Target, a UspA domain-containing protein from the Closterium peracerosum-strigosum-littorale complex: MARTILIAVDSSESSYNAVRWVATFLLRTGDRIVILHVQPQPDLVQGVVAKDLPLDPEAIESIRTHISKLSRVTLQKCQDICQSFKFAAETKAEIGDPRTVICEEAAHLNADLLVMGSRGLGTLTRQLLGSVSSYCVHNAPVPVLVVRPVGAK

Starting minibinder: SEEEKEAQRQRILERYEKQRRAIERARNRYVRKYGGEDPDDLEYMNEQFDQALEGLKDYAERKLRKVQ

Computed backbone of the complex, before any changes:
């Protein structure tokens, strides 16, 4: 009867807060925790720039390496959080548009719950959800839990 | 030589600046074309441009270190 809980994260404090919230209030013994980071598609920017000035091939490689490094750092931070609460989590990196990839992964894993922060970056408007969390609330094939920042009114 | 090293540093910085400006022009074109249509897509694309700029910066810094 183990649950599979998918947590979609980026490098934001909102995402890290969602991981802590799961560990504090939701986690049960035997739960399978999968933490997903969706890497941007680096070739999208390259294609747009190529119209004006092709980037050096080594610059393109550096961009790809930087993006991969950011994903690894983000997922390691999440693993460190999990370790501080004494549970293990699987981590996964995928490439693409977070909106569709997160929903697809929730289905693929047959997740019992998708957890995400309310916004990936700071909130600048009256919107309660960021674009990714809003999309997932409307489209994910599984229940979605959105963790709001503590103390934000 | 010292003069050769300085010339090499200047070429690296000039190329970096050209590529950085190209990335920023692409961002500006994107914002102009799509900036009012979908704020969430704009946020996603701005993250892409920021990451490209950081990767370009890291590349230039590594090349400069090799000149020593």
């Amino acid at each position: 009867m183990a649950r599979t809980i998918l947590i979609a994260v980026d490098s934001s404090e909102s995402s890290y807060n969602a991981v802590r919230w799961v560990a504090t209030f939701l986690l049960r013994t035997g739960d399978r925790i999968v933490i997903l980071h969706v890497q941007p598609q680096p070739d999208l920017v390259q294609g747009v720039v190529a119209k004006d000035l092709p980037l050096d091939p080594e610059a393109i490689e550096s961009i790809r390496t930087h993006i991969s490094k950011l994903s690894r750092v983000t997922l390691q931070k999440c693993q460190d959080i999990c370790q501080s609460f004494k549970f293990a989590a699987e981590t996964k990196a995928e490439i693409g548009d977070p909106r569709t990839v997160i929903c697809e992964e929730a289905a693929h894993l047959n997740a019992d719950l998708l957890v995400m922060g309310s916004r990936g970056l700071g909130t600048l408007t009256r919107q309660l959800l960021g674009s990714v969390s809003s999309y997932c609330v409307h489209n994910a094939p599984v229940p979605v839990l959105v963790v709001r920042p503590v103390g934000a009114k | 030589s010292e003069e050769e090293k300085e010339a090499q540093r200047q070429r690296i910085l000039e190329r970096y600046e050209k590529q950085r400006r190209a990335i920023e022009r692409a961002r500006n074109r994107y914002v102009r074309k799509y900036g009012g249509e979908d704020p969430d897509d704009l946020e996603y694309m701005n993250e892409q441009f920021d990451q490209a700029l950081e990767g370009l910066k890291d590349y230039a810094e590594r090349k400069l270190r090799k000149v020593q």

All structures and outcomes below were predicted computationally, and none was measured.

## Variant 1

Y44R and L56E were made in the starting design, the first template. Binder Tyr44 had hydrogen-bonded to the target's Gly96 backbone and rested on its Pro98; binder Leu56 had grazed target Ala59 and Ile63. Relative to the template, the pair greatly weakened the predicted association. No reliable pose emerged, and neither swap could be blamed individually.

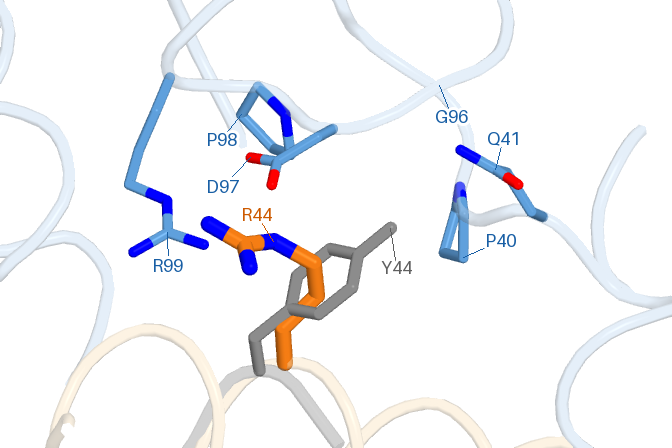
Y44R overlaid on the template's pose near target Gly96, Pro98 and Arg99, with the old side chain gray, the new one orange and target residues blue. These views use one predicted model apiece and draw its polar contacts as dashes; the text counts only contacts that most of the models share.

## Variant 2

Q19M replaced a first-helix glutamine that contacted target Leu55 and hydrogen-bonded to target Asp56. With this swap, predicted affinity slipped. Methionine touched target Leu55 and Ala59 in a shifted pose, but could not form the amide's hydrogen bonds, which probably explained the decline.

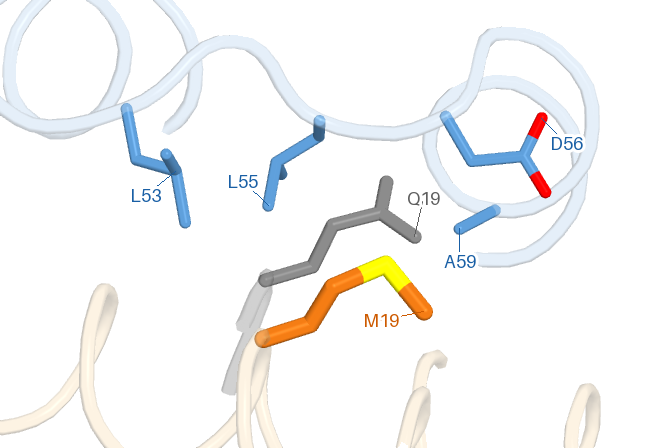
Q19M beside target Leu55, Asp56 and Ala59.

## Variant 3

I23K replaced an isoleucine against target Val49 and Leu55, and Y59H a tyrosine along target Glu58, Ala59 and Ser62. The pair seemed to hurt modelled binding severely. No dependable pose remained; charge near nonpolar residues or the smaller ring may have been responsible.

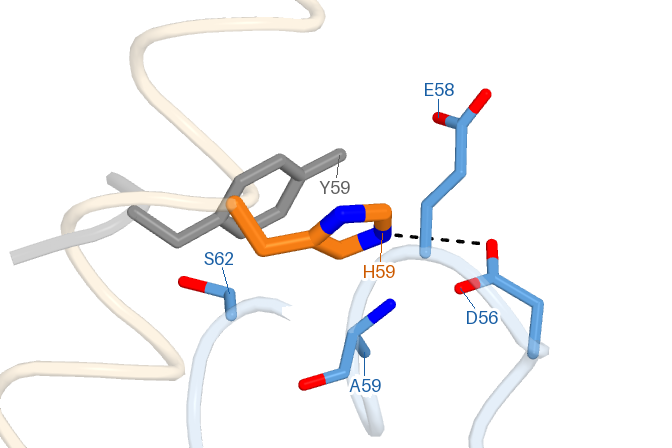
Y59H near target Glu58, Ala59 and Ser62.

## Variant 4

Q48W and G55L enlarged two second-helix residues: a glutamine against target Pro40 and a glycine with a backbone hydrogen bond to target Ser62. The computed association was far weaker than the template's. The binder could not be placed confidently, possibly because leucine crowded the target helix.

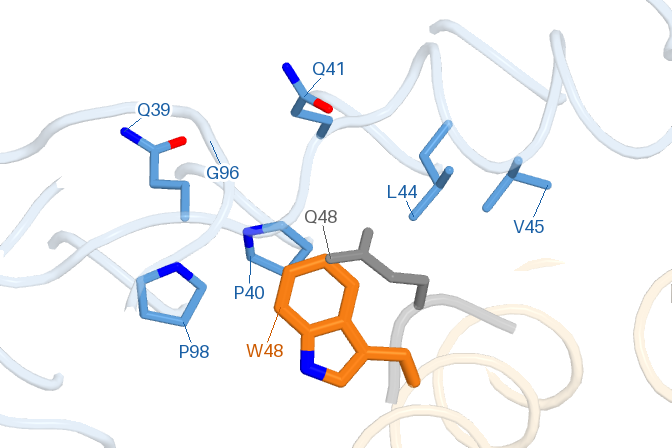
Q48W among target Pro40, Leu44 and Val45.

## Variant 5

G55T changed only that glycine beside target Ser62. Here, predicted affinity fell steeply. No credible pose was found, suggesting that the helices approached too closely to admit a branched side chain.

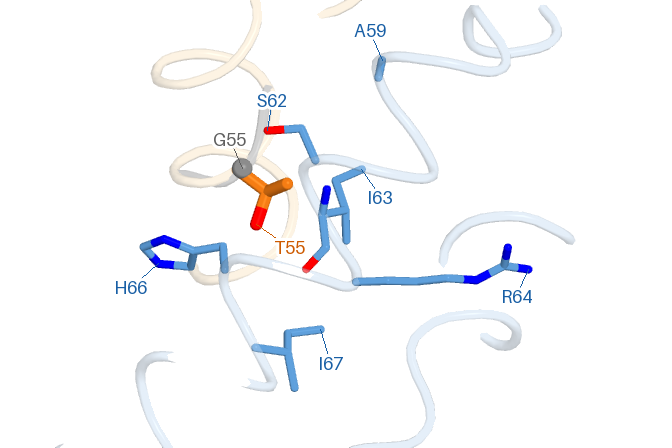
G55T overlaid on the template's pose near target Ser62, Ile63 and His66.

## Variant 6

M45L and Q48F replaced residues touching target Leu44 and Pro40, respectively. In the model, they seemed binding-neutral. Leucine met target Pro42 and phenylalanine reached target Val45 and Ile67, perhaps offsetting the first helix's lost contacts with target Val49 and Asp52.

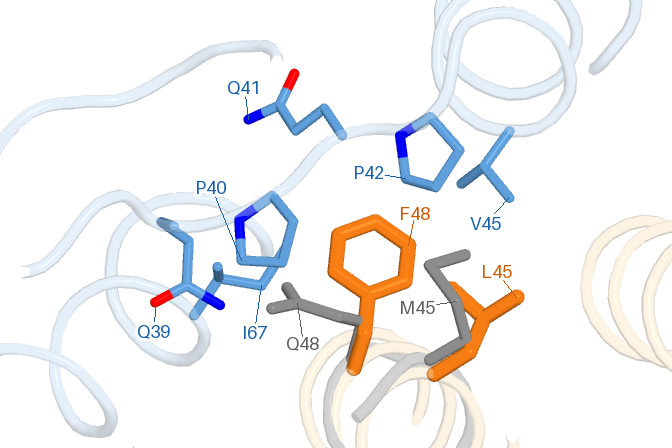
Q48F and M45L near target Pro42, Val45 and Ile67, with the old binder overlaid on the new pose.

## Variant 7

F49S removed a ring from target Val45, while Q51F replaced a glutamine against target Ile67 and Leu70. Relative to the template, they weakened the predicted association. The new phenylalanine added target His66, but serine made no lasting contact and binder Gln19 lost its hydrogen bonds to target Asp56. These losses plausibly outweighed the gain.

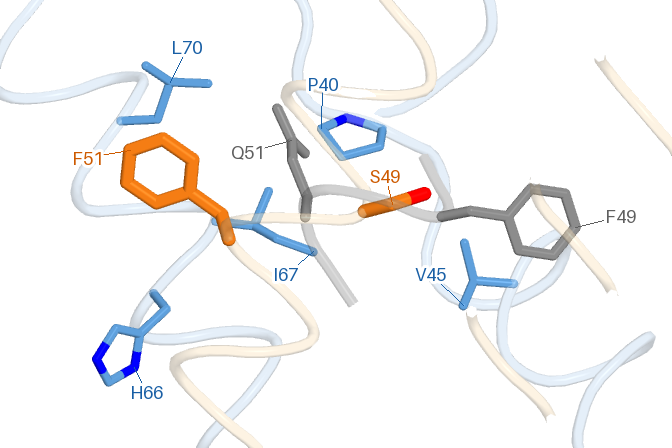
Q51F and F49S with target Val45, His66, Ile67 and Leu70.

## Variant 8

R15A removed an arginine bonded to the target's Pro54 backbone and paired with its Asp56; L56R replaced the leucine near target Ile63. With both swaps, expected affinity dropped sharply. No trustworthy pose resulted. The missing salt bridge could have contributed, as could a charge at binder position 56, a feature shared with variant 1.

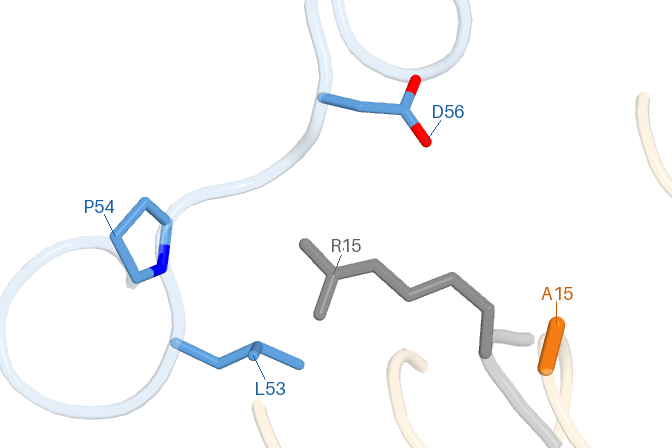
R15A near target Pro54 and Asp56.

## Variant 9

A22L and Y44W enlarged the alanine on target Leu53 and the tyrosine on target Gly96 and Pro98. They seemed to leave predicted binding about unchanged. Leucine moved to target Pro54 and tryptophan to target Pro40, while gains and losses along the first helix may have cancelled.

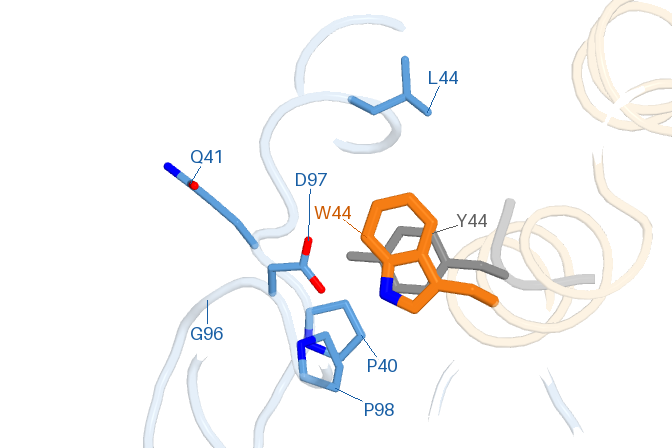
Y44W near target Pro40, Gly96 and Pro98.

## Variant 10

A26E, R29K and D41N came together. The alanine had touched target Val48 and Val49, the arginine had bonded to target Val48 and Asp52, and the aspartate had paired with target Arg99. The swaps weakened the computed association. Glutamate still touched target Val48, but both salt bridges disappeared, as did binder Gln19's hydrogen bonds, a likely combined cost.

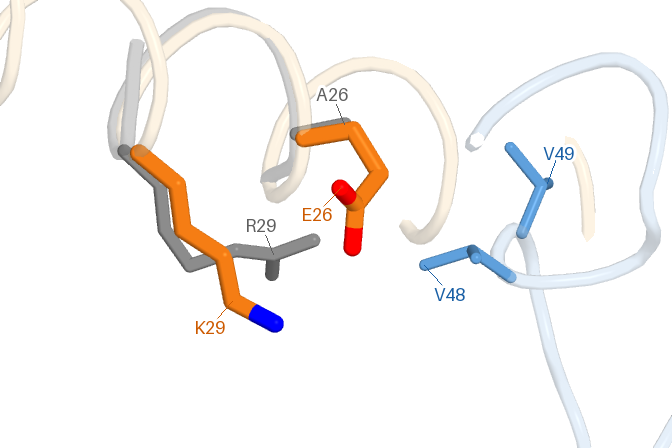
A26E and R29K near target Val48 and Val49, with the old binder overlaid on the new pose.

## Variant 11

I23M replaced the isoleucine against target Val49 and Leu55, and R29A the arginine engaging target Val48 and Asp52. Where these were made, predicted affinity declined. Methionine lay against target Val45 and Val49, but alanine found no steady partner. As in variant 10, losing the arginine may have mattered.

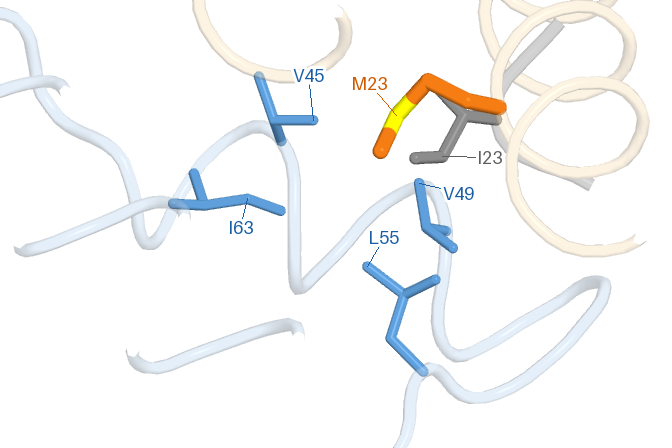
I23M among target Val45, Val49 and Leu55.

## Variant 12

E47L replaced a second-helix glutamate that had no persistent target contact. It seemed to help modelled binding, and this variant became the template. Leucine reached target Leu121, probably adding useful hydrophobic contact with that loop, and binder Glu54 gained a hydrogen bond to target His66.

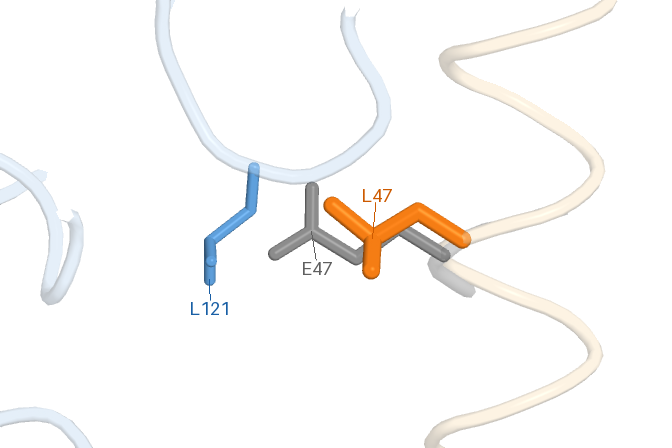
E47L beside target Leu121.

## Variant 13

A22G removed the methyl group resting on target Leu53. Relative to the new template, it weakened the predicted association. Glycine only brushed that leucine, the pose shifted, and binder Ala26 and Arg29 lost contacts with target Val48. The methyl may have steadied this particular arrangement.

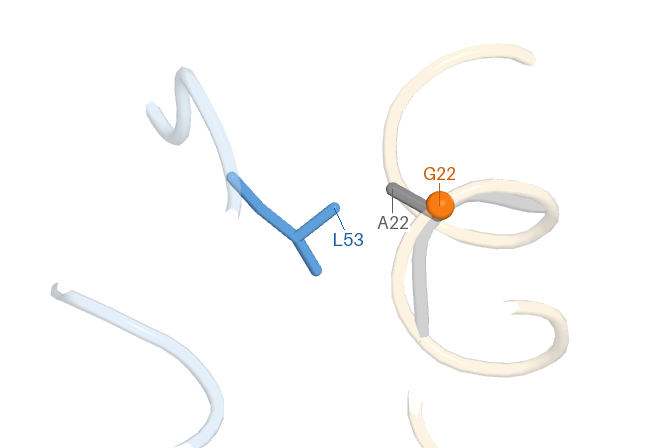
A22G near target Leu53, with the old binder overlaid on the new pose.

## Variant 14

Y44R, F49Y and A52M replaced residues contacting target Gly96 through Pro98, Val45 and Ile63, respectively. With these swaps, predicted affinity climbed, and all three entered the template. In a shifted pose, methionine spanned target Pro42 and Ile63, tyrosine had no stable contact, and arginine sat near the like-charged target Arg99. Methionine's longer nonpolar reach was a plausible but unisolated cause. Arginine's acceptance here cast suspicion on L56E in variant 1.

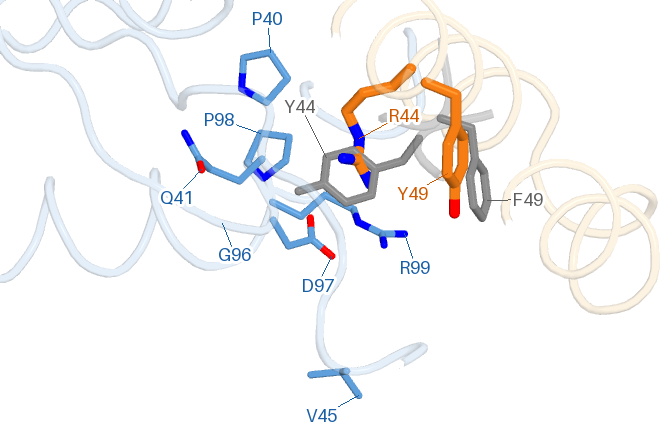
Y44R and F49Y near target Val45, Pro98 and Arg99.

## Variant 15

A22V and A26V replaced alanines touching target Leu53 and, faintly, Val49; D40T replaced an aspartate against target Arg119, Gly130 and Ser131. Together they seemed to hurt computed binding. The valines met target Leu55 and Leu44, while threonine lacked the hydrogen bond to the target's Ser131 backbone. That loss, or the poor helix propensity of β-branched residues, could have been the cause.

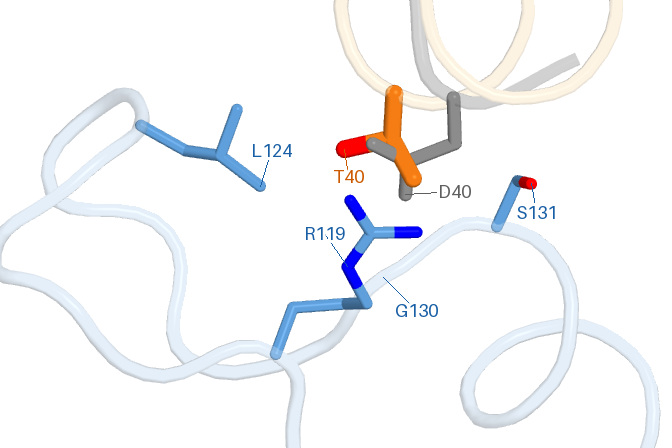
D40T beside target Arg119, Gly130 and Ser131.

## Variant 16

R15K, D38E and Q48Y changed the arginine at target Pro54 and Asp56, a loop aspartate bonded to target Arg99 and Ser131, and the glutamine on target Pro40. They did not appreciably alter the predicted association. Lysine kept the salt bridge, glutamate merely skimmed target Ser131, and tyrosine added target Ile67, possibly compensating for lost polar contacts.

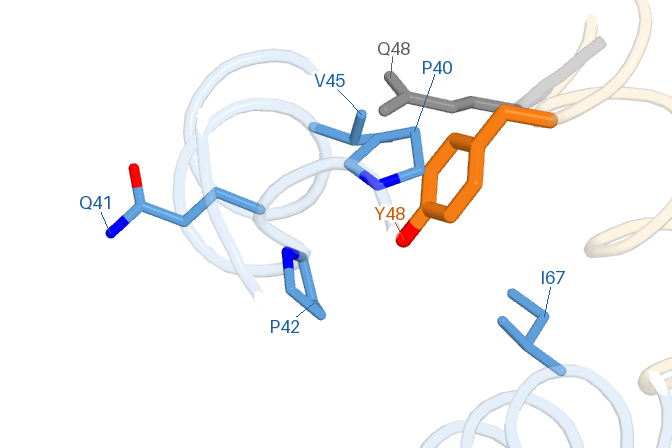
Q48Y near target Pro40 and Ile67.

## Variant 17

Q48H replaced the glutamine on target Pro40, and D58L an aspartate hydrogen-bonded to target His66. With this pair, expected affinity rose, and both joined the template. Histidine retained the proline contact, while leucine lay against target His66. Nonpolar contact may have suited that ring better, although neither swap was tested alone.

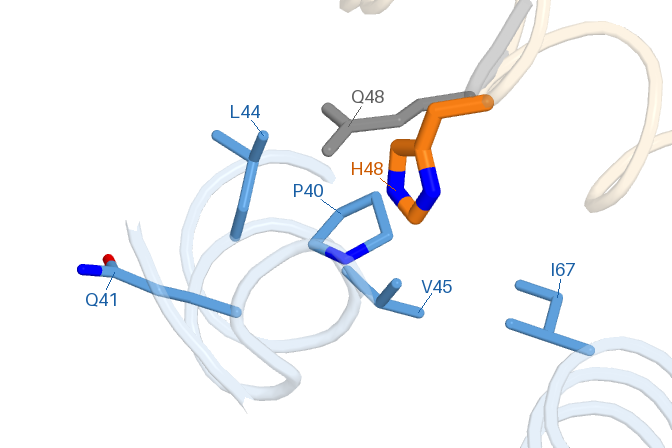
Q48H near target Pro40, Val45 and Ile67.

## Variant 18

A22G was repeated on the updated template, where the alanine still touched target Leu53. It seemed neutral for predicted binding and was not retained. Glycine lightly contacted target Leu53 and Pro54; the contrast with variant 13 suggested that the methyl's value depended on the surrounding interface.

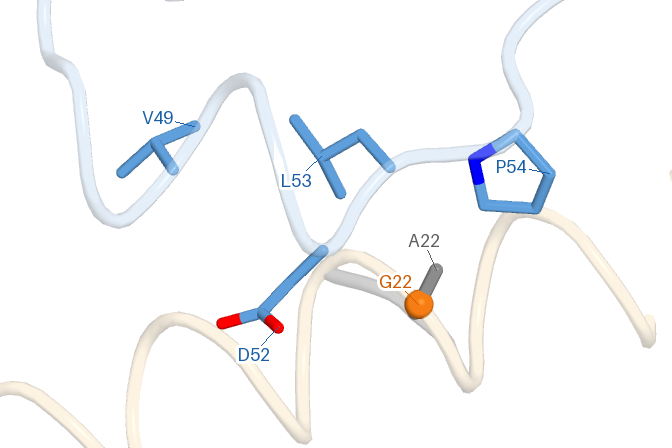
A22G beside target Leu53 and Pro54.

## Final design and target preferences

Variant 17 was the best design, with far better predicted binding than the start. It carried Y44R, E47L, Q48H, F49Y, A52M and D58L.

Final sequence: SEEEKEAQRQRILERYEKQRRAIERARNRYVRKYGGEDPDDLERMNLHYDQMLEGLKLYAERKLRKVQ

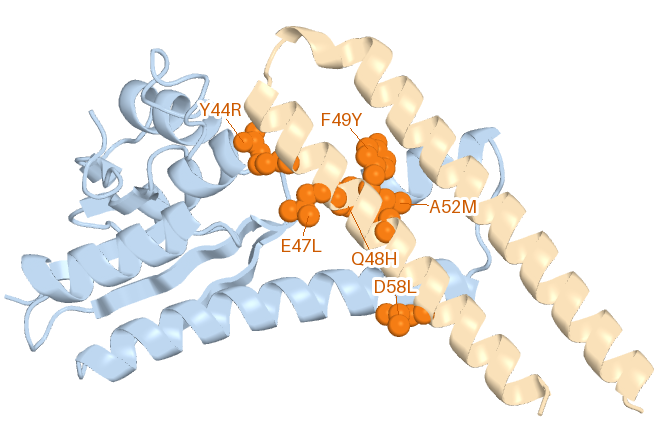
The final complex, with the target pale blue, the binder pale orange and side chains differing from the start as orange spheres.

The predictions favored polar anchors on the target's loops: a positive residue at binder position 15 and a hydrogen-bonding amide at 19 for target Asp56, and aspartates at binder positions 38 and 40 for target Arg99, Arg119 and Ser131. Along the target helix bearing Ser62, Ile63 and His66, they favored binder Gly55 surrounded by nonpolar or aromatic side chains: Met52, Leu56, Leu58 and Tyr59. Leucine at binder position 47 helped on its own, although its contact with target Leu121 was not evident in the final complex. Binder positions 44 and 48 accepted varied side chains.

The predictions argued against branching at binder position 55 and against removing the amide at 19. Less certainly, because the swaps came in groups, they disfavored charge at binder positions 23 and 56, loss of binder Arg29 in the starting pose, and several β-branched helix residues introduced together.